Antibody Fv designs against the Ras-binding domain of PI3K-C2β

The target is the Ras-binding domain (PI3K-RBD) of human phosphatidylinositol 4-phosphate 3-kinase C2 domain-containing subunit beta. The site spans a strand, a helix and the largely polar loop that follows the helix.

Target sequence: EVNLKVTVLCDRLQEALTFTCNCSSTVDLLIYQTLCYTHDDLRNVDVGDFVLKPCGLEEFLQNKHALGSHEYIQYCRKFDIDIRLQLME

Starting Fv sequence: VH: QVQLVQSGAEVKKPGSSVKVSCKASGYTSTIFRINWVRQAPGQGLEYLGIIWAGRGYTNYNEKFKGRVTITADKSTSTAYMELSSLRSEDTAVYYCARLVLEEGTVTGMKFVWGQGTMVTVSS VL: DVVMTQSPLSLPVTLGQPASISCRSSQSLRAGLDIDLLYWFQQRPGQSPRRLIYQASNLDSGVPDRFSGSGSGTDFTLKISRVEAEDVGVYYCMQKLTGLTTFGQGTKLEIK

Predicted starting complex, target first:
Amino acid sequence: EVNLKVTVLCDRLQEALTFTCNCSSTVDLLIYQTLCYTHDDLRNVDVGDFVLKPCGLEEFLQNKHALGSHEYIQYCRKFDIDIRLQLME
Amino acid sequence: QVQLVQSGAEVKKPGSSVKVSCKASGYTSTIFRINWVRQAPGQGLEYLGIIWAGRGYTNYNEKFKGRVTITADKSTSTAYMELSSLRSEDTAVYYCARLVLEEGTVTGMKFVWGQGTMVTVSS
Amino acid sequence: DVVMTQSPLSLPVTLGQPASISCRSSQSLRAGLDIDLLYWFQQRPGQSPRRLIYQASNLDSGVPDRFSGSGSGTDFTLKISRVEAEDVGVYYCMQKLTGLTTFGQGTKLEIK
């Protein structure tokens, strides 16, 4: 079980949130935990309305897939590069 | 690490107002979101409301709507709760509380409480 | 408002024995990804409340593993496998699904 340090950029907050996540955690779980921070009322929040985009790449992580299954994440781990993802609606 | 320091105890007369401050220190994030909760002697916890200074957002418990005003100054990392038209039943310890992200973990989202501010309302 | 109801309100326990506290909400606390937005707090005498459990079953950092949370939807339980003297205090459940947070009445745990 491997823990990842992941920074999520939330443009509307002008803030970066850093999480320690299990590499087996799904992308939508990370999104949802971020939304728990950014929203006061969670009744009408749909995680499916959001995606995570690696900073500097024009691709999106797959919401239902594990963080560690993504090439970007594997690359960052291999080369000790900070994992930085942009939260997009 | 993150600390919430509240203003000192207050003794107030019925019909007056009280304003309690809550200063956050030791903080590395710009998210400033403060909850206010009170506890009357021998009673349970009662939620007053929340402010999110970065979004200009407040939400109040309907029980106190019209009497409670929550404000914040993000530049000084200080939140304020003002309760007006005080009654003897408003005698309580008032707490501020904040959800903070512990460095580097999602499981480290921790709820940090201030030390509490005793407000006594008596003739 | 979401009403949170705890039982029992008073819980005398012999040292070393288990304790169990029930919390019921007036509506489901289940949110996205089947996560229940239910939290447990401990308030020791003379202290500010401390979070023990977040999202129904997750143990907060620094909380002894003799504490556990279970349940879903509207019915939740906090358990202490072996009560110690330092566990004396009042325990609260809390929901944070809605924009207005609400607490249970509290359960006072005492050593008899």

Binder residues are marked HC (heavy chain) or LC (light chain), and unmarked residues belong to the target. Numbering is sequential along each chain and follows no antibody scheme. All structures are predictions, and every binding outcome is computed from their interfaces rather than measured.

In the starting model, the third HC loop lies against the strand at Phe19 and Thr20, and the first LC loop covers the helix around Tyr32. The second HC loop and the third LC loop meet the target loop from His39 to Arg43. Each design modifies the current lead, initially the starting Fv, and its substitutions are carried forward only if it takes over that role.

1. HC Arg55Ile/Gly108Pro makes the modelled interaction stronger. HC Arg55 rests against Leu13, whereas the isoleucine only grazes Arg12. The proline brushes Gln33, where the glycine has no consistent partner. These light contacts explain little. Removing a positive charge near Arg12 or stiffening the third HC loop could help, but the two effects are not separated. This design becomes the current lead.

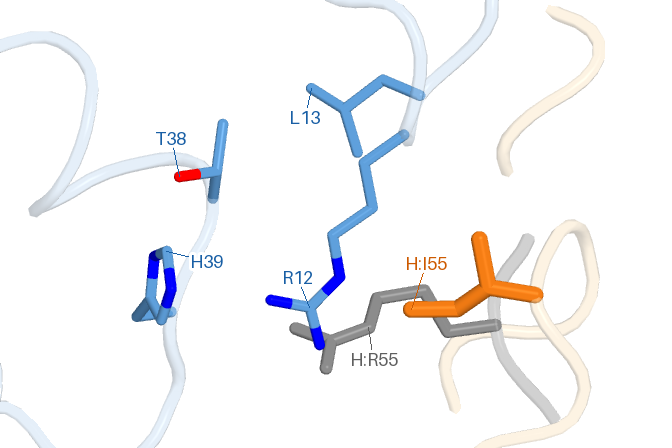
HC Arg55Ile, with the old side chain in gray, the new one in orange, and target residues Arg12, Leu13, Thr38 and His39 in blue. Each close-up shows one of several predicted models, with close polar atoms joined by dashes; some don't hold up in repeat predictions, and the text doesn't count them.

2. With HC Ser29His, computed binding goes down. The serine hardly reaches Glu15, while the histidine lies against it and hydrogen bonds to both Glu15 and Tyr37. HC Arg33 also gains a salt bridge to Glu15. However, the hydrogen bonds from the HC Ile31 backbone to Glu15 and from LC Gln55 to Gln33 disappear, so the new bonds may not repay what the larger side chain disturbs.

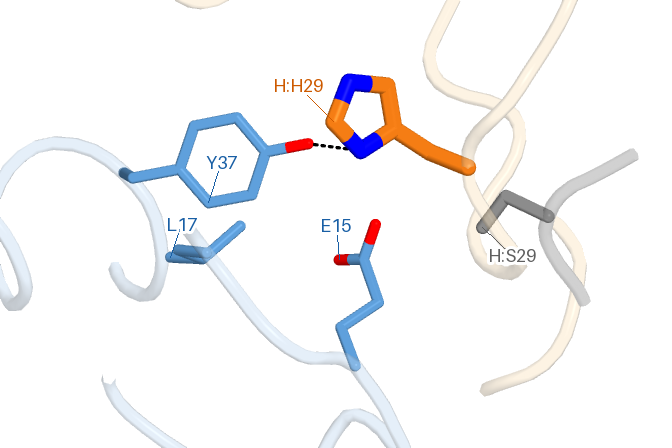
HC Ser29His beside target Glu15, Leu17 and Tyr37.

3. HC Trp52Tyr leaves computed binding about level. The tryptophan spreads over Thr38, His39 and Asp40, while the smaller tyrosine sits against Leu13. The Fv shifts, pairing HC Arg33 with Glu15 and bringing HC Val100 onto Tyr37, which may compensate for the lost coverage. The current lead keeps its tryptophan.

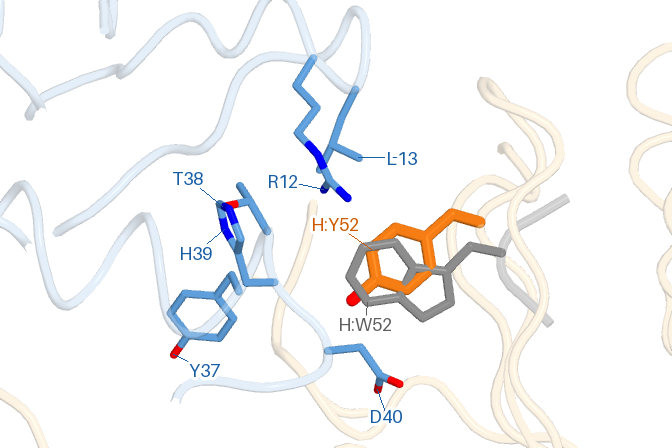
HC Trp52Tyr with target Leu13, Thr38, His39 and Asp40.

4. HC Arg33Pro/Val106Ile comes out behind in the prediction. HC Arg33 lies against Tyr37, but the proline makes no lasting contact with the target. HC Val106 touches Gln33, and the isoleucine meets Thr18 and Phe19 instead. Proline lacks both arginine's reach and a backbone NH, making it a plausible cause, although neither substitution is tested alone.

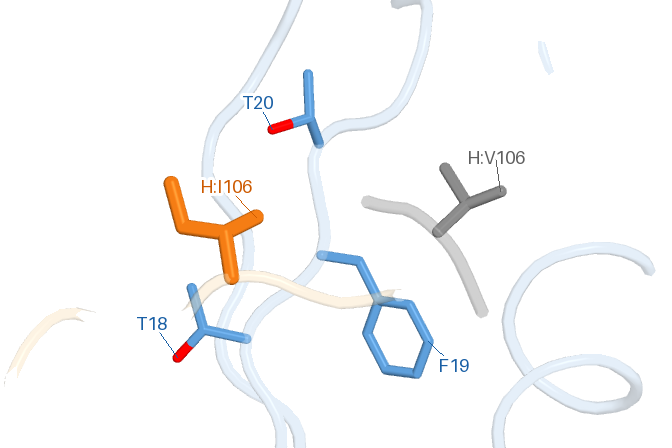
HC Val106Ile near target Thr18, Phe19 and Thr20, with the old binder superposed on the new pose.

5. LC Leu97Trp is predicted to be harmful. The leucine nestles against Leu42 and Arg43, and its backbone hydrogen bonds to that of Leu42. Tryptophan retains only the Arg43 contact, and LC Leu37 loses touch with Leu42 as well. The bulky ring probably prevents the close approach that backbone pairing requires.

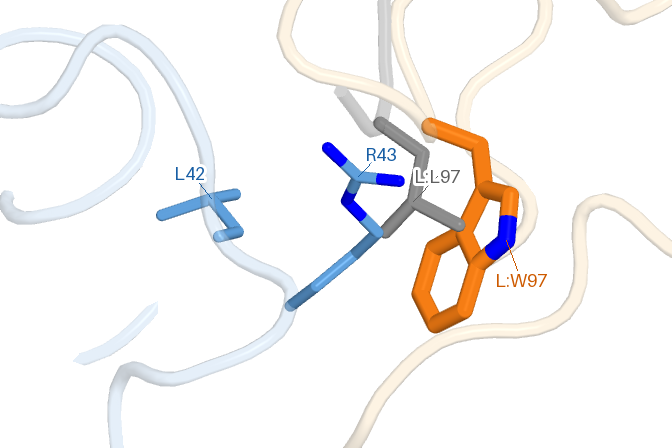
LC Leu97Trp next to target Leu42 and Arg43.

6. With LC Gln55Leu, the modelled interaction gets much weaker. The glutamine hydrogen bonds to Gln33 on the helix, which a leucine side chain cannot do. Losing that polar partner may contribute, but the variant cannot be placed reliably on the target, so there are no new contacts to explain the size of the drop.

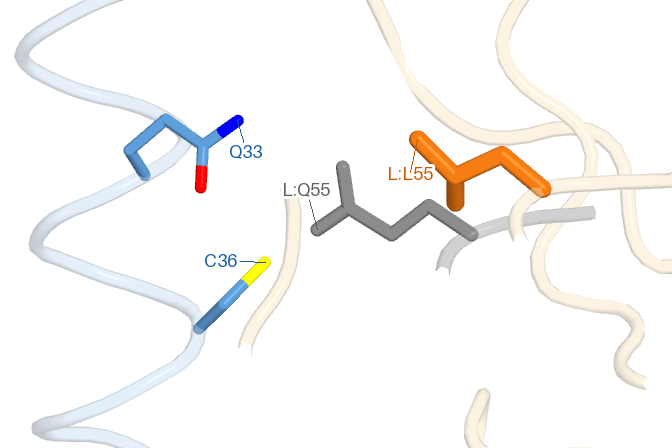
LC Gln55Leu with target Gln33 and Cys36.

7. HC Ile31Lys is predicted to be tolerated, with no clear gain. The isoleucine contacts Leu13 and Glu15 and bonds to Glu15 through its backbone. Lysine stays against Glu15 but hydrogen bonds to the backbone of Leu13 and Gln14 instead. Its long stem and charged tip apparently offer an even trade, and the current lead is unchanged.

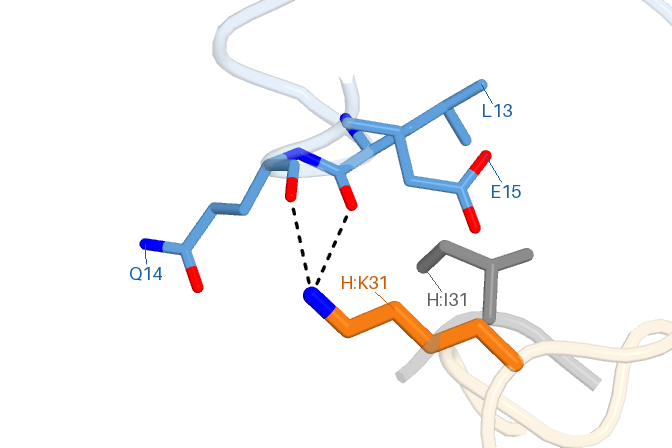
HC Ile31Lys alongside target Leu13, Gln14 and Glu15.

8. HC Leu101Phe makes little difference to the modelled interaction. The leucine touches Leu17, and the phenylalanine extends this to Thr18, Phe19 and Tyr37. This mostly hydrophobic patch seems to have room for a ring, but the contacts do not show why the broader coverage brings no benefit. The leucine stays.

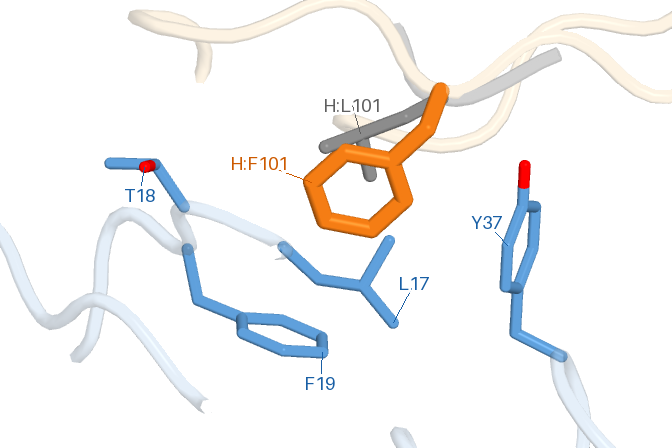
HC Leu101Phe among target Leu17, Thr18, Phe19 and Tyr37.

9. For HC Arg33Ile/LC Leu97Phe, computed binding goes down sharply. In the current lead, HC Arg33 covers Tyr37 and LC Leu97 holds Leu42 and Arg43. The variant yields no trustworthy arrangement of the complex. Design 5 suggests that an aromatic ring fits poorly at LC 97, but the loss of the arginine may matter too.

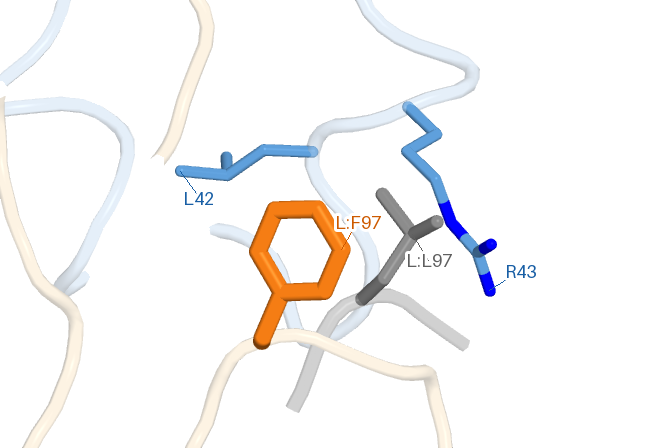
LC Leu97Phe with target Leu42 and Arg43.

10. HC Thr105Ser/LC Leu37Glu comes out ahead in the prediction. Threonine and serine alike only skim Thr20. The glutamate preserves the leucine's contact with Leu42 and adds a hydrogen bond to Tyr32, while LC Ala31 settles against Tyr32 and LC Gly32 loses its backbone bond to it. Glutamate is the likelier contributor, since its methylenes can lie on a nonpolar neighbour while its carboxylate accepts a hydrogen bond, but it is not tested alone. Both substitutions enter the current lead.

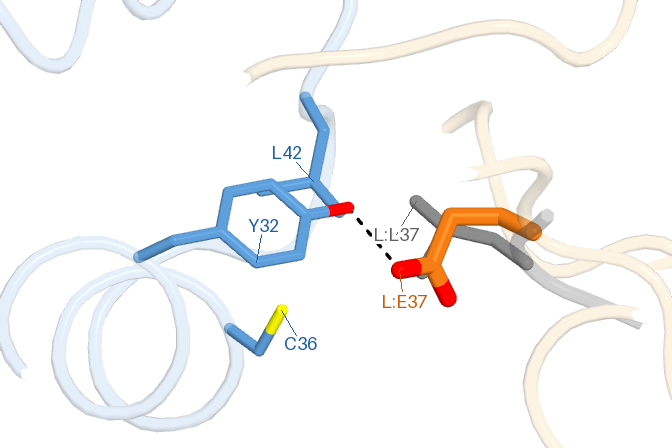
LC Leu37Glu near target Tyr32, Cys36 and Leu42.

11. HC Tyr57Arg/LC Glu37Trp is predicted to be severely damaging. HC Tyr57 lies against Asp40 and hydrogen bonds to it, whereas arginine forms a salt bridge there but comes close to the like-charged Arg12. The tryptophan still bonds to Tyr32 and presses on Tyr32, Cys36 and Leu42. The Fv moves, however, and HC Leu101 leaves Leu17 and Phe19. Repulsion, added bulk or both may unseat the wider interface.

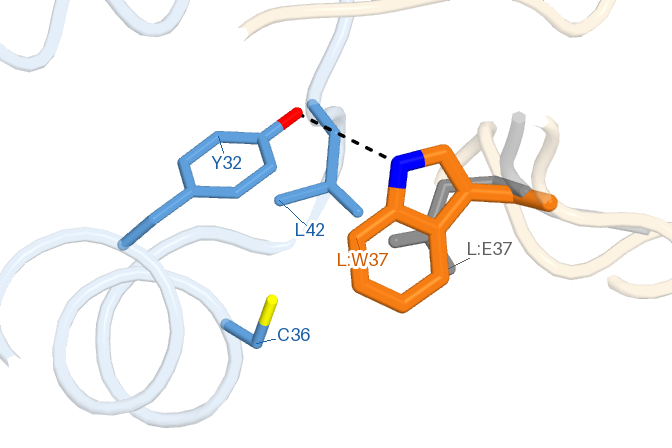
LC Glu37Trp amid target Tyr32, Cys36 and Leu42.

12. With HC Ile31Ser/Val106Ile, computed binding holds roughly steady. The serine keeps the contact with Glu15 and adds a hydrogen bond to it. Where HC Val106 rests on Thr20, the isoleucine pairs backbones with Thr20 and reaches Cys21, Leu29, Leu30 and Gln33. HC Gly104 loses its own bond to Thr20, perhaps offsetting the gains. Neither substitution is retained.

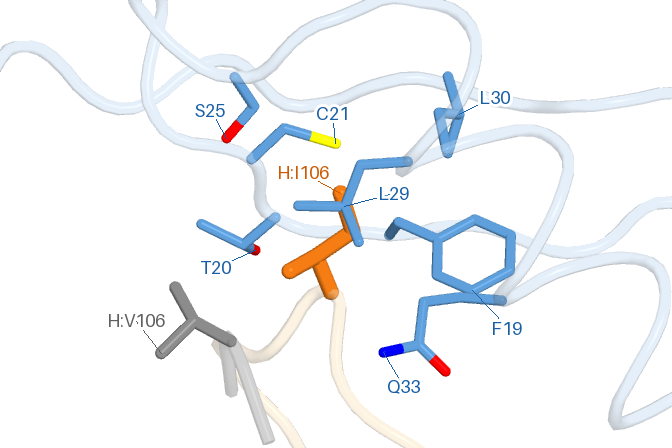
HC Val106Ile with target Thr20, Cys21, Leu29, Leu30 and Gln33.

13. HC Met109Val/LC Leu97Glu comes out far behind in the prediction. Valine, like methionine, contacts Tyr37. The glutamate gains a salt bridge to Arg43 but sits near the acidic Asp41, and a side-chain hydrogen bond replaces the leucine's backbone pairing with Leu42. The Fv shifts and loses HC contacts at Leu17 and Thr20. Repulsion and the lost pairing could be responsible, though the shorter side chain at HC 109 may share the blame.

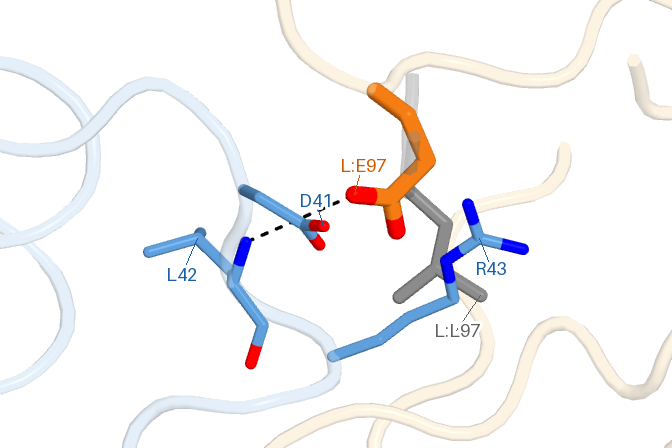
LC Leu97Glu beside target Asp41, Leu42 and Arg43.

14. LC Gln55Leu/Gly99Arg weakens the modelled interaction. In the current lead, LC Gln55 has only glancing contact with Tyr32 and Cys36, and the leucine just brushes Tyr32. The arginine keeps the glycine's backbone bond to Asp40 and adds a salt bridge, but gives up the bond to Asp41. Elsewhere, contacts with Thr38 and Leu17 are lost. Design 6 casts suspicion on the leucine, although here there is no Gln33 bond to lose, and the arginine's own effect is unknown.

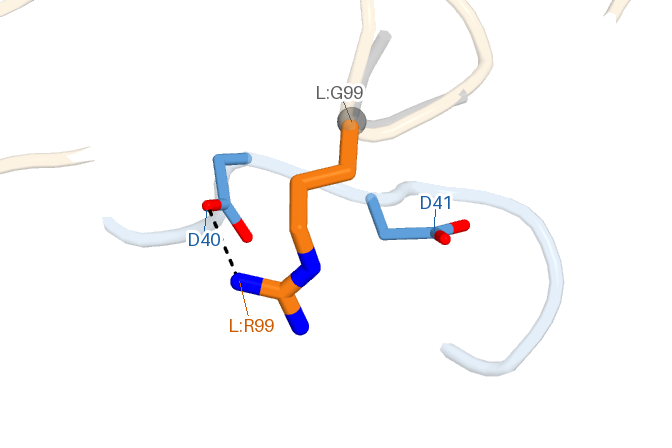
LC Gly99Arg next to target Asp40 and Asp41.

15. HC Tyr57Lys/LC Thr98Ser is predicted to be harmless but no improvement. Lysine exchanges the tyrosine's hydrogen bond and packing at Asp40 for a salt bridge, without the close approach to Arg12 seen in design 11. LC Thr98 leans on Arg43, while the smaller serine only grazes the loop. The salt bridge may balance the reduced packing, and the current lead stands.

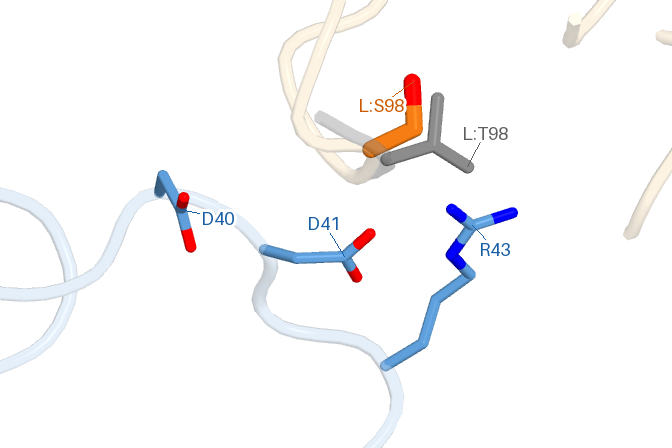
LC Thr98Ser near target Asp40, Asp41 and Arg43.

16. With LC Gly32Ser, computed binding goes up slightly. The glycine scarcely meets Tyr32 and Val47, whereas serine fits against both and hydrogen bonds to the Val47 backbone. A small polar side chain appears to fill a gap between helix and loop. HC Arg33, Val106 and Met109 also gain contacts with Tyr37, Cys21 and Leu17, respectively. This design becomes the current lead.

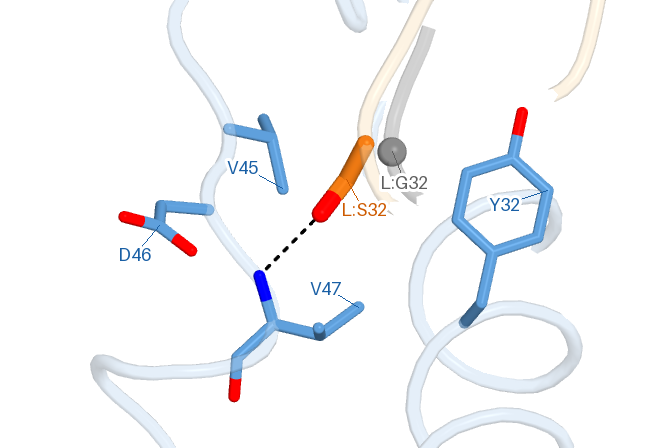
LC Gly32Ser with target Tyr32, Val45, Asp46 and Val47.

The best design overall is design 16, which carries HC Arg55Ile/Thr105Ser/Gly108Pro and LC Gly32Ser/Leu37Glu. It comes out far ahead of the starting Fv in the prediction, and its interface is modelled with confidence.

Final Fv sequence: VH: QVQLVQSGAEVKKPGSSVKVSCKASGYTSTIFRINWVRQAPGQGLEYLGIIWAGIGYTNYNEKFKGRVTITADKSTSTAYMELSSLRSEDTAVYYCARLVLEEGSVTPMKFVWGQGTMVTVSS VL: DVVMTQSPLSLPVTLGQPASISCRSSQSLRASLDIDELYWFQQRPGQSPRRLIYQASNLDSGVPDRFSGSGSGTDFTLKISRVEAEDVGVYYCMQKLTGLTTFGQGTKLEIK

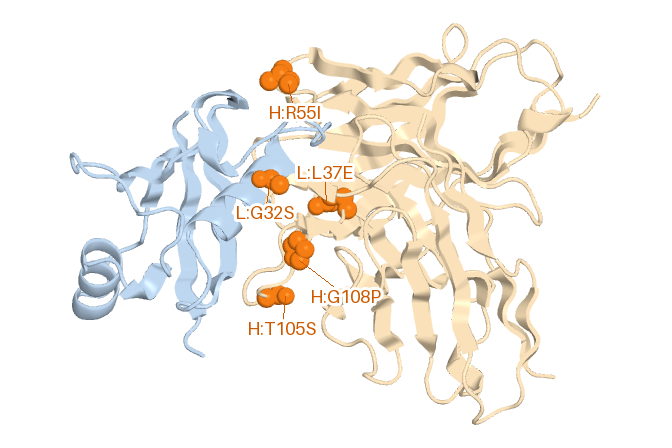
The whole final complex, with the target in pale blue, the binder in pale orange and the side chains that differ from the start as orange spheres.

Around Tyr32 on the target helix, the predictions favor nonpolar cover from LC Leu33 and Ile35, bordered by polar side chains: a small hydrogen-bonding serine at LC 32 and a glutamate at LC 37 that also touches Leu42. Along the strand and at Tyr37, they favor hydrophobic residues at HC 101, 106 and 109, supported by HC Arg33 and by the backbone bond from HC Gly104 to Thr20. Isoleucine at HC 55 and proline at HC 108 are favored as a pair.

At the target loop, the predictions favor leucine at LC 97, with its backbone paired to Leu42, an aromatic residue at HC 52, and a partner for Asp40 at HC 57. They argue against tryptophan at LC 97, leucine in place of LC Gln55 and histidine at HC 29. With less certainty, because the substitutions come in pairs, they also disfavor replacing HC Arg33, phenylalanine at LC 97, tryptophan at LC 37, and like charges near Arg12 or Asp41. Overall, they favor additions that leave the Fv seated across strand, helix and loop together.